Substitutions in a Nanobody Against a DUF4224 Domain-Containing Protein

Target, a DUF4224 domain-containing protein from Betaproteobacteria: MNPTLTASELEAITGYRTPSRQLQTLHDRGFTRAYRNRLGEVVLERPHYDAVCRGEYARTNQTRPTVNTTFLRRAA
Starting design, a nanobody (VHH) numbered sequentially along the chain shown: QVQLVESGGGLVQPGRSLRLSCAASGYAFSVLPLAWYRQAPGKQRELVASINPSGSTNYADSVKGRFTISRDNGKNTVYLQMNSLKPEDTAVYYCNVNFNDYWGQGTQVTVSS

A model of the two together, with the target as the first chain:
């Protein structure tokens, strides 16, 4: 199993082929460790992808405040 | 684009079982997180079950031990096995792919004597 997501997987997840749009989509969805390498390619590690997906559904089952902070994670 | 076709709903007596299916079109299905939601009349849509690409699952407390989500990546299909059905499980059940990106049309499940 590849330690990072493939180009086709990234396209499926984000809906874009363009690295800048892929990265923005990933960051908007809470994949805060996604980045572009020196070749301009988006890197998303599979354990991080799995963990964020798992956390997203676990939070959906909880009573939460009126704000949607779980989807607005940024390095601030 | 992903298109979703749900099936398997119906009217059943309490204590019986149903299996919902949702067939997806598109590529790279195996990398996508999948879920089932439901919405009862006059209530908000709620998450019932989810399965991420690694196979990890999550369930609403009201269905734990009775419902099982599964995926068949070879058939691009997600399933919901619903056992020991109760009247409070009555709802329209929606297939969901890639978080909020894609939704099915819904299939009615009615549990009544």
């Amino acid at each position: 199993m590849n330690p990072t997501l493939t180009a086709s997987e990234l396209e499926a997840i984000t809906g874009y082929r363009t690295p800048s749009r892929q990265l923005q989509t990933l960051h908007d969805r809470g994949f805060t460790r996604a980045y572009r390498n020196r070749l301009g390619e988006v890197v998303l590690e599979r354990p991080h992808y799995d963990a964020v997906c798992r956390g997203e559904y676990a939070r959906t089952n909880q009573t939460r405040p009126t704000v949607n902070t779980t989807f607005l994670r940024r390095a601030a | 684009q992903v298109q979703l076709v749900e099936s398997g709903g119906g009217l059943v007596q309490p204590g019986r079982s149903l299996r919902l299916s949702c067939a997806a079109s598109g590529y790279a299905f195996s990398v996508l997180p999948l879920a089932w939601y439901r919405q009862a009349p006059g209530k908000q849509r709620e998450l019932v079950a989810s399965i991420n690409p690694s196979g990890s699952t999550n369930y609403a407390d009201s269905v734990k031990g009775r419902f099982t989500i599964s995926r068949d990546n070879g058939k691009n299909t997600v399933y919901l096995q619903m056992n020991s059905l109760k009247p409070e499980d009555t709802a329209v059940y929606y297939c969901n792919v890639n978080f909020n990106d894609y939704w099915g049309q819904g299939t009615q499940v009615t549990v009544s004597s």
Every structure and every effect on binding described here was computed, not measured in a laboratory.

Trial 1. Pro33→Lys and Phe99→Asp were made together on the starting design, which was the first running best. The predicted affinity conferred by the pair trailed that of the running best by a wide margin, so neither was kept. Pro33 lies in CDR1 of the binder and had packed against the target's Tyr57. Phe99, in CDR3, had rested on Cys53, Glu56 and Tyr57, all on a helix of the target. The model could not place the double variant reliably, so its new contacts are unknown. A likely reason is that two charged side chains replaced two apolar ones beside an aromatic residue, but the trial cannot divide the loss between them.

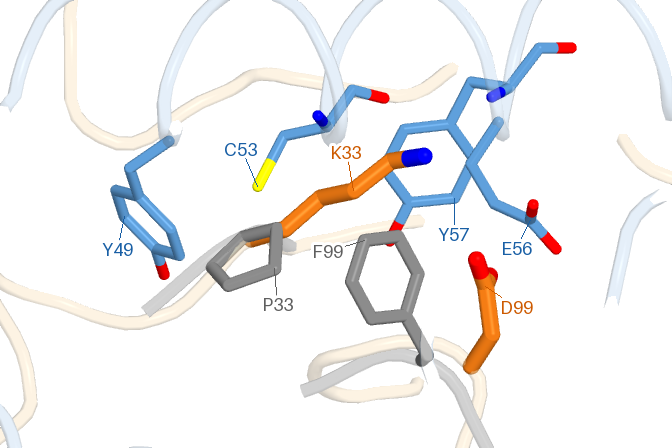
Pro33→Lys and Phe99→Asp laid onto the earlier design's pose, near target residues Tyr49, Cys53, Glu56 and Tyr57, with the old side chains gray, the new ones orange and the target's residues blue. Only one of the repeated predictions is pictured each time, with dashes for its possible hydrogen bonds; the text goes by what most predictions agree on, which may be fewer bonds.

Trial 2. Re: Pro33→Val on this binder, the variant was predicted to bind the target more loosely, and proline stayed. This substitution returned to the same CDR1 position, this time alone and without introducing a charge. Proline's known contact was with the target's Tyr57. No trustworthy placement emerged for the valine variant, so it cannot be said whether that contact survived. Valine is also apolar and of similar size, so neither polarity nor bulk readily accounts for the loss, and the contacts leave it unexplained.

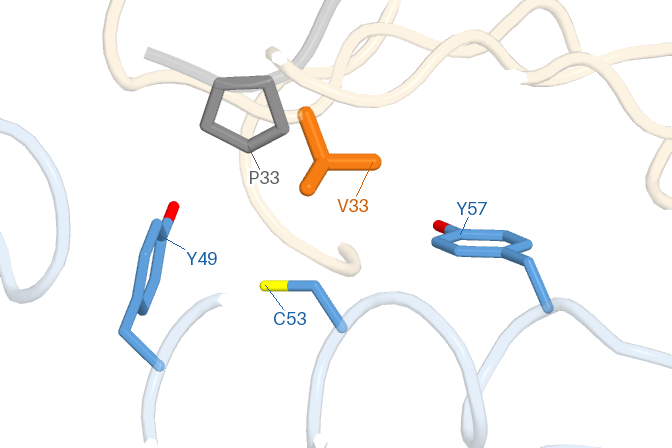
Pro33→Val in CDR1, with target residues Tyr49, Cys53 and Tyr57.

Trial 3. After Asn98→His, the predicted affinity for the target was far lower, and asparagine was retained. Asn98 sits in CDR3, where its side chain had hydrogen-bonded to the backbone of the target's Ile13. The histidine variant had no dependable modelled position, so the fate of that bond is unknown. Histidine is larger than asparagine and carries a ring, so it may not have fitted the space in which the smaller amide made its bond.

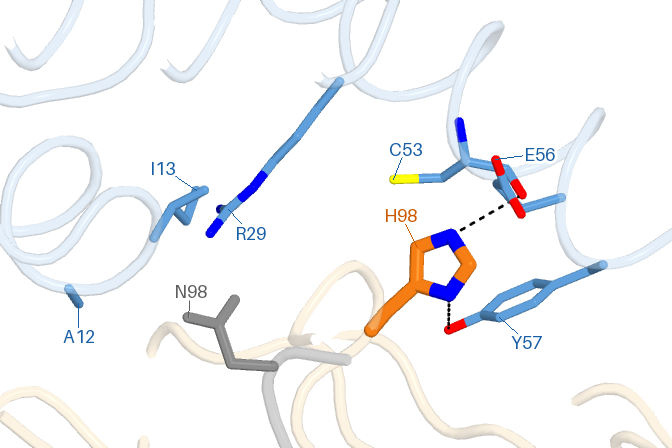
Asn98→His in CDR3, with target residues Ala12, Ile13, Arg29, Cys53, Glu56 and Tyr57.

Trial 4. In this model, Asn96→Gln rendered the binder stickier toward the target, and the substitution was carried forward into a new running best. Position 96 is in CDR3. Asparagine there had made only marginal contact with the target's Tyr57, whereas glutamine formed a hydrogen bond to it. Elsewhere, the binder's Asn58 lost its packing against the same tyrosine. Glutamine has the same amide group as asparagine on a side chain one carbon longer, and that extra reach probably allowed the new bond.

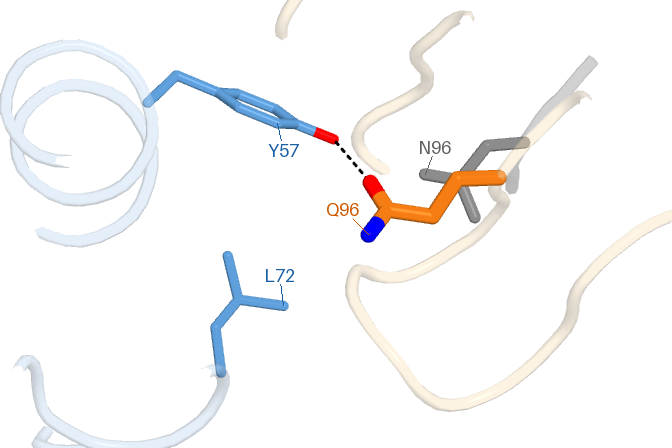
Asn96→Gln in CDR3, with target residues Tyr57 and Leu72.

Trial 5. All told, the Ala35→Phe variant was predicted to bind the target much more weakly, and alanine stayed in the running best. Ala35, at the end of CDR1, had packed its small side chain against the target's Tyr57. With phenylalanine the modelled complex was too uncertain to read new contacts from. Two aromatic rings can stack well when there is room for both, so the likelier problem is size: phenylalanine is much bulkier than alanine, and the space beside Tyr57 may be too tight for it.

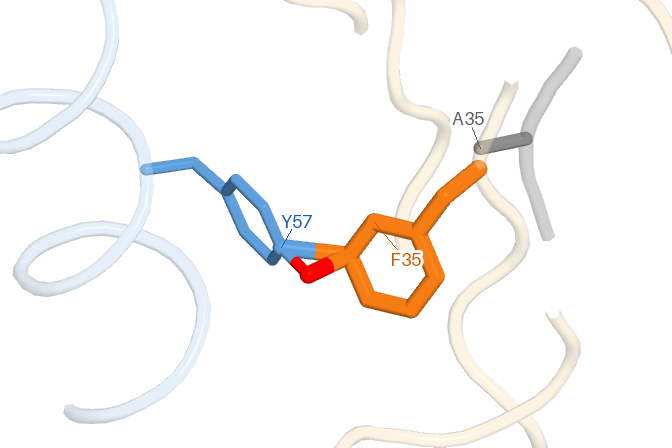
Ala35→Phe in CDR1, with target residue Tyr57.

Trial 6. The predicted affinity conferred by Ser56→Met trailed that of the running best by a wide margin, and serine was kept. Ser56 belongs to CDR2 and had only grazed the target's Arg54, so there was little contact to lose. The methionine variant gave no pose worth interpreting. A longer, apolar side chain may be poor company for a charged arginine, but the known contacts do not explain why the predicted loss was so large.

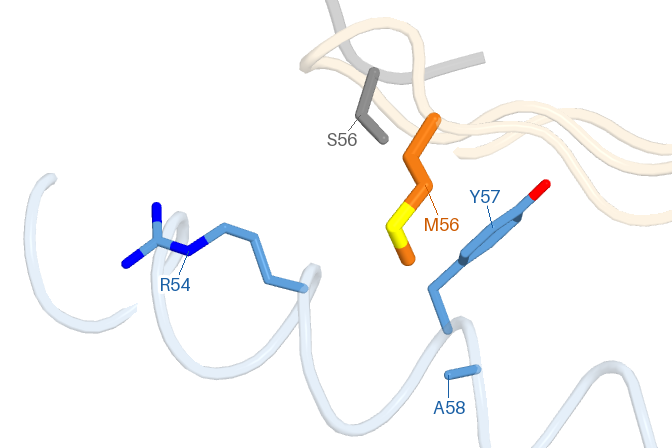
Ser56→Met in CDR2, with target residues Arg54, Tyr57 and Ala58.

Trial 7. Re: Asn52→Val and Asp101→Trp on this binder, the double variant was predicted to bind the target more tightly, and both substitutions were carried forward. In CDR2, Asn52 had packed on the target's Cys53 alone; Val52 reached Asp50, Cys53, Arg54 and Tyr57. In CDR3, Asp101 had formed a salt bridge with the target's Arg29. Trp101 gave that up and packed on Ile13, Thr14 and Gly15 instead. The backbone of the binder's Ser54 also gained a hydrogen bond to Asp50. Valine's broader apolar contact may have helped, but this trial alone could not say which substitution deserved the credit.

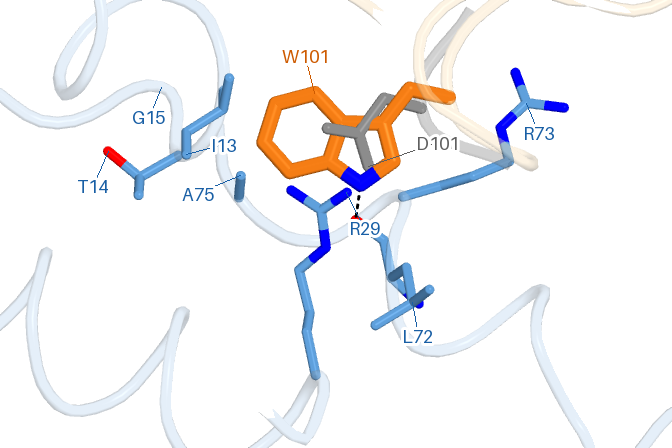
Asp101→Trp in CDR3, with target residues Ile13, Thr14, Gly15, Arg29, Leu72, Arg73 and Ala75.

Trial 8. After Trp101→Asp, the predicted affinity for the target was higher, and the aspartate was carried forward. This substitution undid one half of the previous trial and left Val52 in place. The contacts of Trp101 with Ile13, Thr14 and Gly15 disappeared, and the salt bridge between Asp101 and the target's Arg29 returned. Val52 lost its packing on Asp50. The pairing of opposite charges probably outweighed what tryptophan offered. The result also isolates Asn52→Val: the new running best differed from the one before trial 7 only by that substitution, and was predicted to bind better.

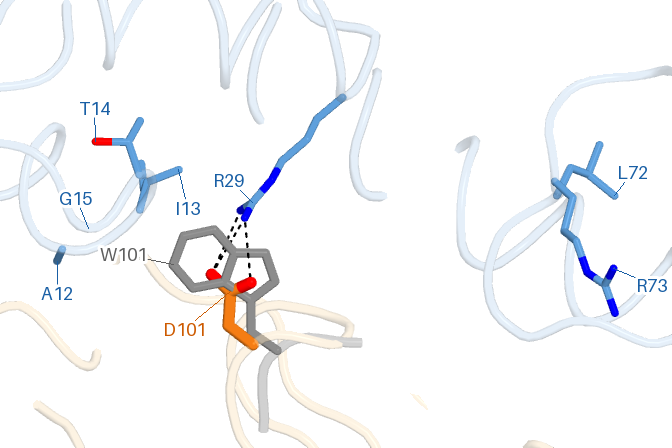
Trp101→Asp in CDR3, with target residues Ala12, Ile13, Thr14, Gly15, Arg29, Leu72 and Arg73.

Trial 9. In this model, Pro53→Tyr and Asn58→Tyr together rendered the binder about as sticky toward the target as before, and neither was carried forward. Both positions are in CDR2. Pro53 had packed on the target's Tyr49; Tyr53 kept that contact, added packing and a hydrogen bond to Arg46, and made a backbone hydrogen bond to Asp50. Tyr58 kept the hydrogen bond and packing that Asn58 had made with the target's Asn61. Meanwhile the whole pose shifted, and the backbone of the binder's Tyr59 lost its own hydrogen bond to Asn61. That loss may have offset the gains around Tyr53.

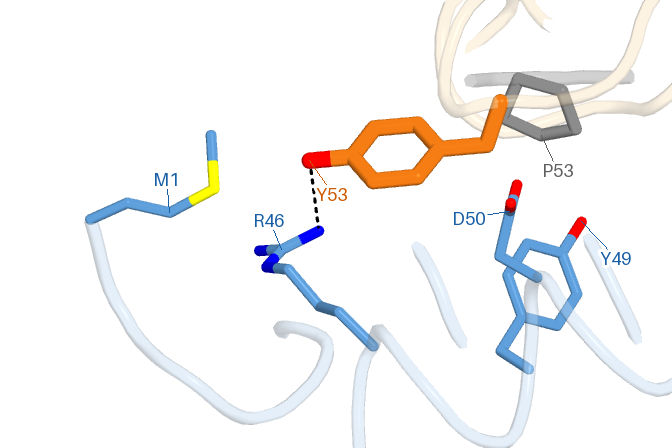
Pro53→Tyr in CDR2, with target residues Met1, Arg46, Tyr49 and Asp50.

Trial 10. All told, the variant with Ala28→Glu, Val31→Ile and Asn58→Gln was predicted to bind the target more strongly, and all three substitutions were carried forward. In CDR1, Ala28 had packed on the target's Glu9. Glu28 touched Ser8, Glu9 and Ala12 and hydrogen-bonded to Ser8, though its negative charge sat close to that of Glu9. Ile31 kept every contact of Val31: packing on Leu5, Glu9, Ile13 and Tyr49, and a backbone hydrogen bond to Tyr49. In CDR2, Gln58 exchanged Asn58's contacts with Asn61 for packing on Tyr57 and Ala58 and side-chain hydrogen bonds to the backbone of Arg54 and Ala58. The backbone of Leu34 gained a hydrogen bond to Tyr57, and Val52 again packed on Asp50. The added polar contacts are a plausible source of the gain, but the three substitutions were not separated.

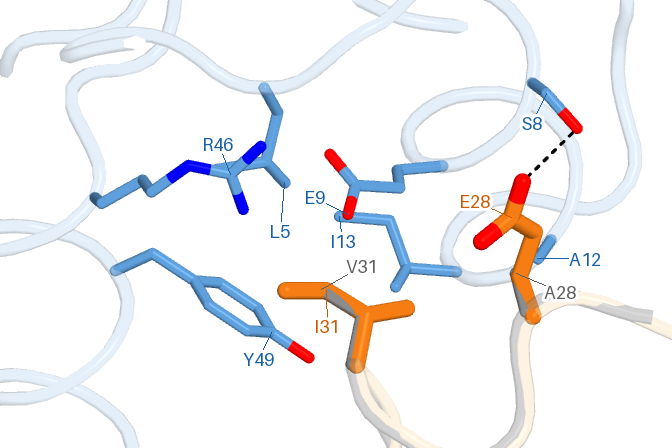
Val31→Ile and Ala28→Glu in CDR1, with target residues Leu5, Ser8, Glu9, Ala12, Ile13, Arg46 and Tyr49.

Trial 11. The predicted affinity conferred by Ser54→Phe trailed that of the running best by a wide margin, so serine remained. Ser54, in CDR2, had hydrogen-bonded to the target's Asp50 through both its backbone and its side chain. The phenylalanine variant could not be positioned with any assurance. Its side chain cannot form hydrogen bonds of that kind, so a large apolar ring probably took the place of a small polar group that suited the charged aspartate.

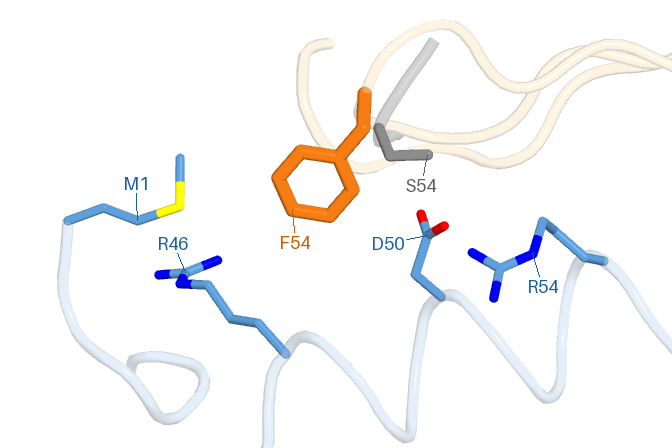
Ser54→Phe laid onto the earlier design's pose, with target residues Met1, Arg46, Asp50 and Arg54.

Trial 12. Re: Pro33→Phe on this binder, the variant was predicted to bind the target far more loosely, and proline stayed once more. In the running best, Pro33 packed on both Cys53 and Tyr57 of the target. The model settled on no reliable arrangement for phenylalanine. Its greater bulk might be to blame here, but bulk would not account for the loss seen with valine, so the preference for proline is clearer than its cause.

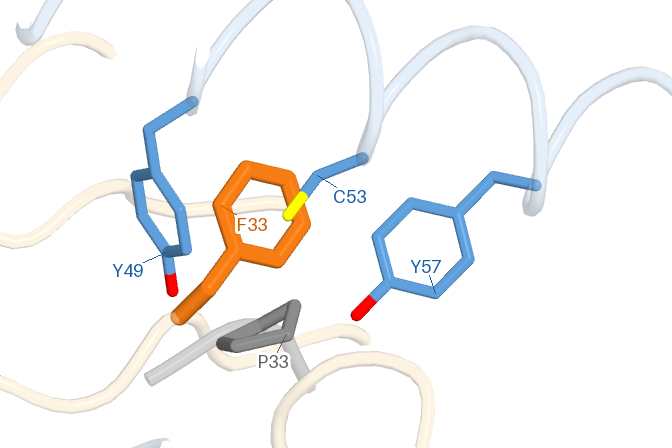
Pro33→Phe in CDR1, with target residues Tyr49, Cys53 and Tyr57.

Trial 13. After Glu28→Tyr, the predicted affinity for the target was lower, and glutamate was retained. Tyr28 kept the hydrogen bond to the target's Ser8 and the packing on Ser8 and Ala12. It lost the contact with Glu9, and with it the unfavorable closeness of two negative charges. Removing that repulsion might have been expected to help, so the listed contacts do not really explain the result.

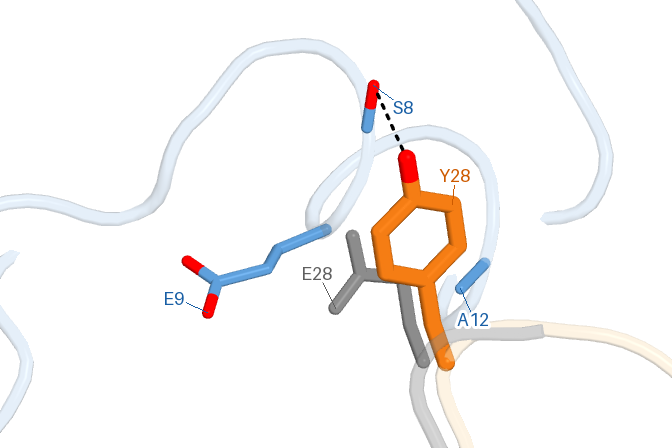
Glu28→Tyr in CDR1, with target residues Ser8, Glu9 and Ala12.

Trial 14. In this model, Gln58→Tyr rendered the binder less sticky toward the target, and glutamine stayed. Tyr58 still packed on the target's Ala58 and gained packing and a hydrogen bond with Asn61. In return it gave up the contact with Tyr57 and the side-chain hydrogen bonds to the backbone of Arg54 and Ala58. Glutamine's amide probably served this polar stretch of backbone better than tyrosine's single hydroxyl could.

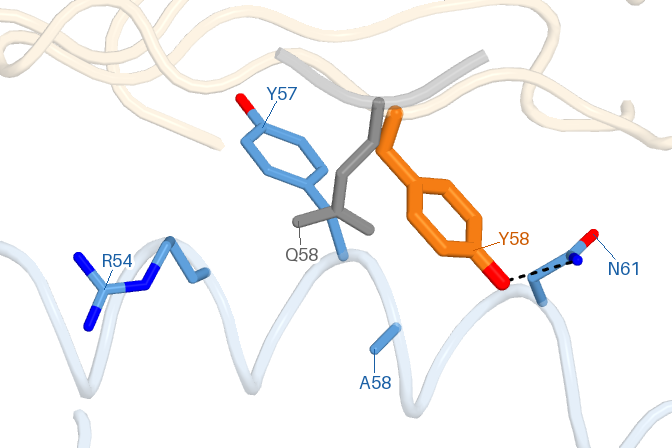
Gln58→Tyr in CDR2, with target residues Arg54, Tyr57, Ala58 and Asn61.

Trial 15. All told, the variant with Ile31→Pro, Leu32→Ile and Ser50→Asp was predicted to bind the target much more weakly, and none of the three was kept. In CDR1, Pro31 held on to Glu9, Ile13 and the backbone hydrogen bond to Tyr49, but lost its packing on Leu5 and Tyr49. Ile32 touched Ala12 and Ile13 just as Leu32 had. In CDR2, Asp50 of the binder kept its contact with Tyr57 and formed a salt bridge with the target's Arg54. Nearby, Glu28 lost its packing on Ser8, Glu9 and Ala12. A few other contacts appeared, including one from Pro53 to Cys53. The lost apolar packing around position 31 may have outweighed the new salt bridge, but the substitutions came together and no single one can be blamed.

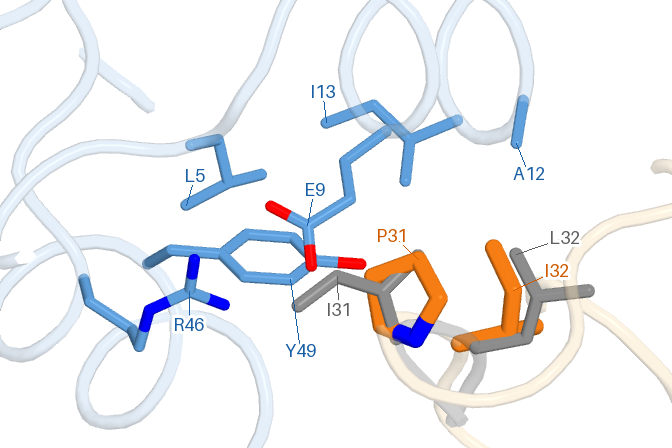
Ile31→Pro and Leu32→Ile in CDR1, with target residues Leu5, Glu9, Ala12, Ile13, Arg46 and Tyr49.

Trial 16. The predicted affinity conferred by Ile31→Tyr trailed that of the running best by a wide margin, and isoleucine stayed. Tyr31 kept its packing on the target's Glu9 and the backbone hydrogen bond to Tyr49, but lost its packing on Leu5, Ile13 and Tyr49. The neighboring Glu28 lost its hydrogen bond and packing with Ser8. Tyrosine is bulkier than isoleucine and carries a polar hydroxyl, so it was probably a poor match for this largely apolar spot.

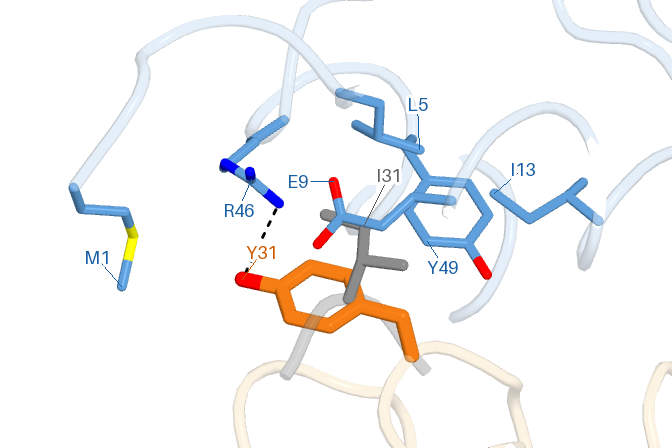
Ile31→Tyr in CDR1, with target residues Met1, Leu5, Glu9, Ile13, Arg46 and Tyr49.

Trial 17. Re: Ile31→Gln on this binder, the variant was predicted to bind the target far more loosely, and isoleucine was retained. Gln31 lost the same packing on Leu5, Ile13 and Tyr49, and Glu28 again lost its contacts with Ser8. Unlike tyrosine, glutamine gained a hydrogen bond to the target's Arg46. That polar contact evidently did not make up for the loss in the model, probably because an amide is a poor substitute for an apolar side chain among apolar neighbors.

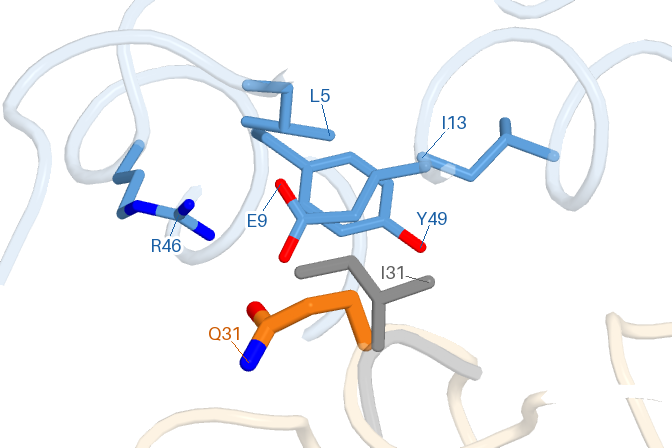
Ile31→Gln in CDR1, with target residues Leu5, Glu9, Ile13, Arg46 and Tyr49.

The best design overall was the one reached in trial 10. It differs from the start by Ala28→Glu, Val31→Ile, Asn52→Val, Asn96→Gln and Asn58→Gln, and is predicted to bind far better than the starting design, with a confidently modelled interface.

Final design: QVQLVESGGGLVQPGRSLRLSCAASGYEFSILPLAWYRQAPGKQRELVASIVPSGSTQYADSVKGRFTISRDNGKNTVYLQMNSLKPEDTAVYYCQVNFNDYWGQGTQVTVSS

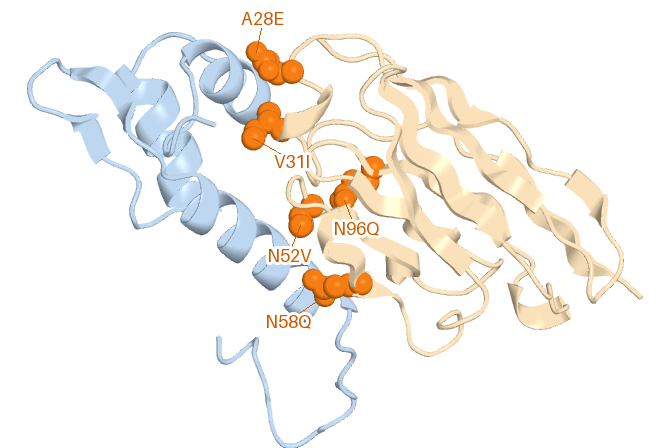
The whole final complex, with the target in pale blue, the binder in pale orange and the side chains that differ from the start as orange spheres.

What this target wants from a binder

The predictions favor a binder that surrounds the target's Tyr57 with compact, well-matched side chains. Position 33 should stay proline, since valine and phenylalanine each lowered predicted binding, as did lysine when paired with a change at 99. Position 35 should stay small. Position 52 favors apolar valine over asparagine, and position 96 favors glutamine, which can hydrogen-bond to Tyr57. Phe99 also packs there, but it was changed only alongside position 33, so its own importance remains untested.

Position 31 needs an apolar side chain that packs on Leu5, Ile13 and Tyr49. Tyrosine and glutamine both failed there in the predictions. The step from valine to isoleucine came with two others, so its separate value is unknown.

Around this core, the predictions favor specific polar partners: Asn98 for the backbone of Ile13, Asp101 for Arg29, Ser54 for Asp50, and Gln58 for the backbone of Arg54 and Ala58. At 58, glutamine was favored over tyrosine, but its advantage over asparagine was never isolated. Glutamate at 28 was favored over tyrosine despite sitting near Glu9, for reasons the contacts leave open. Ser56 is best left alone, though its contacts do not show why.

What to avoid, on this evidence, is a bulky ring at 33, 35, 54 or 98, a polar side chain at 31, and the loss of the aspartate at 101. A new hydrogen bond or salt bridge is no guarantee of improvement either: several variants gained one and were still predicted to bind worse, having given up established contacts elsewhere.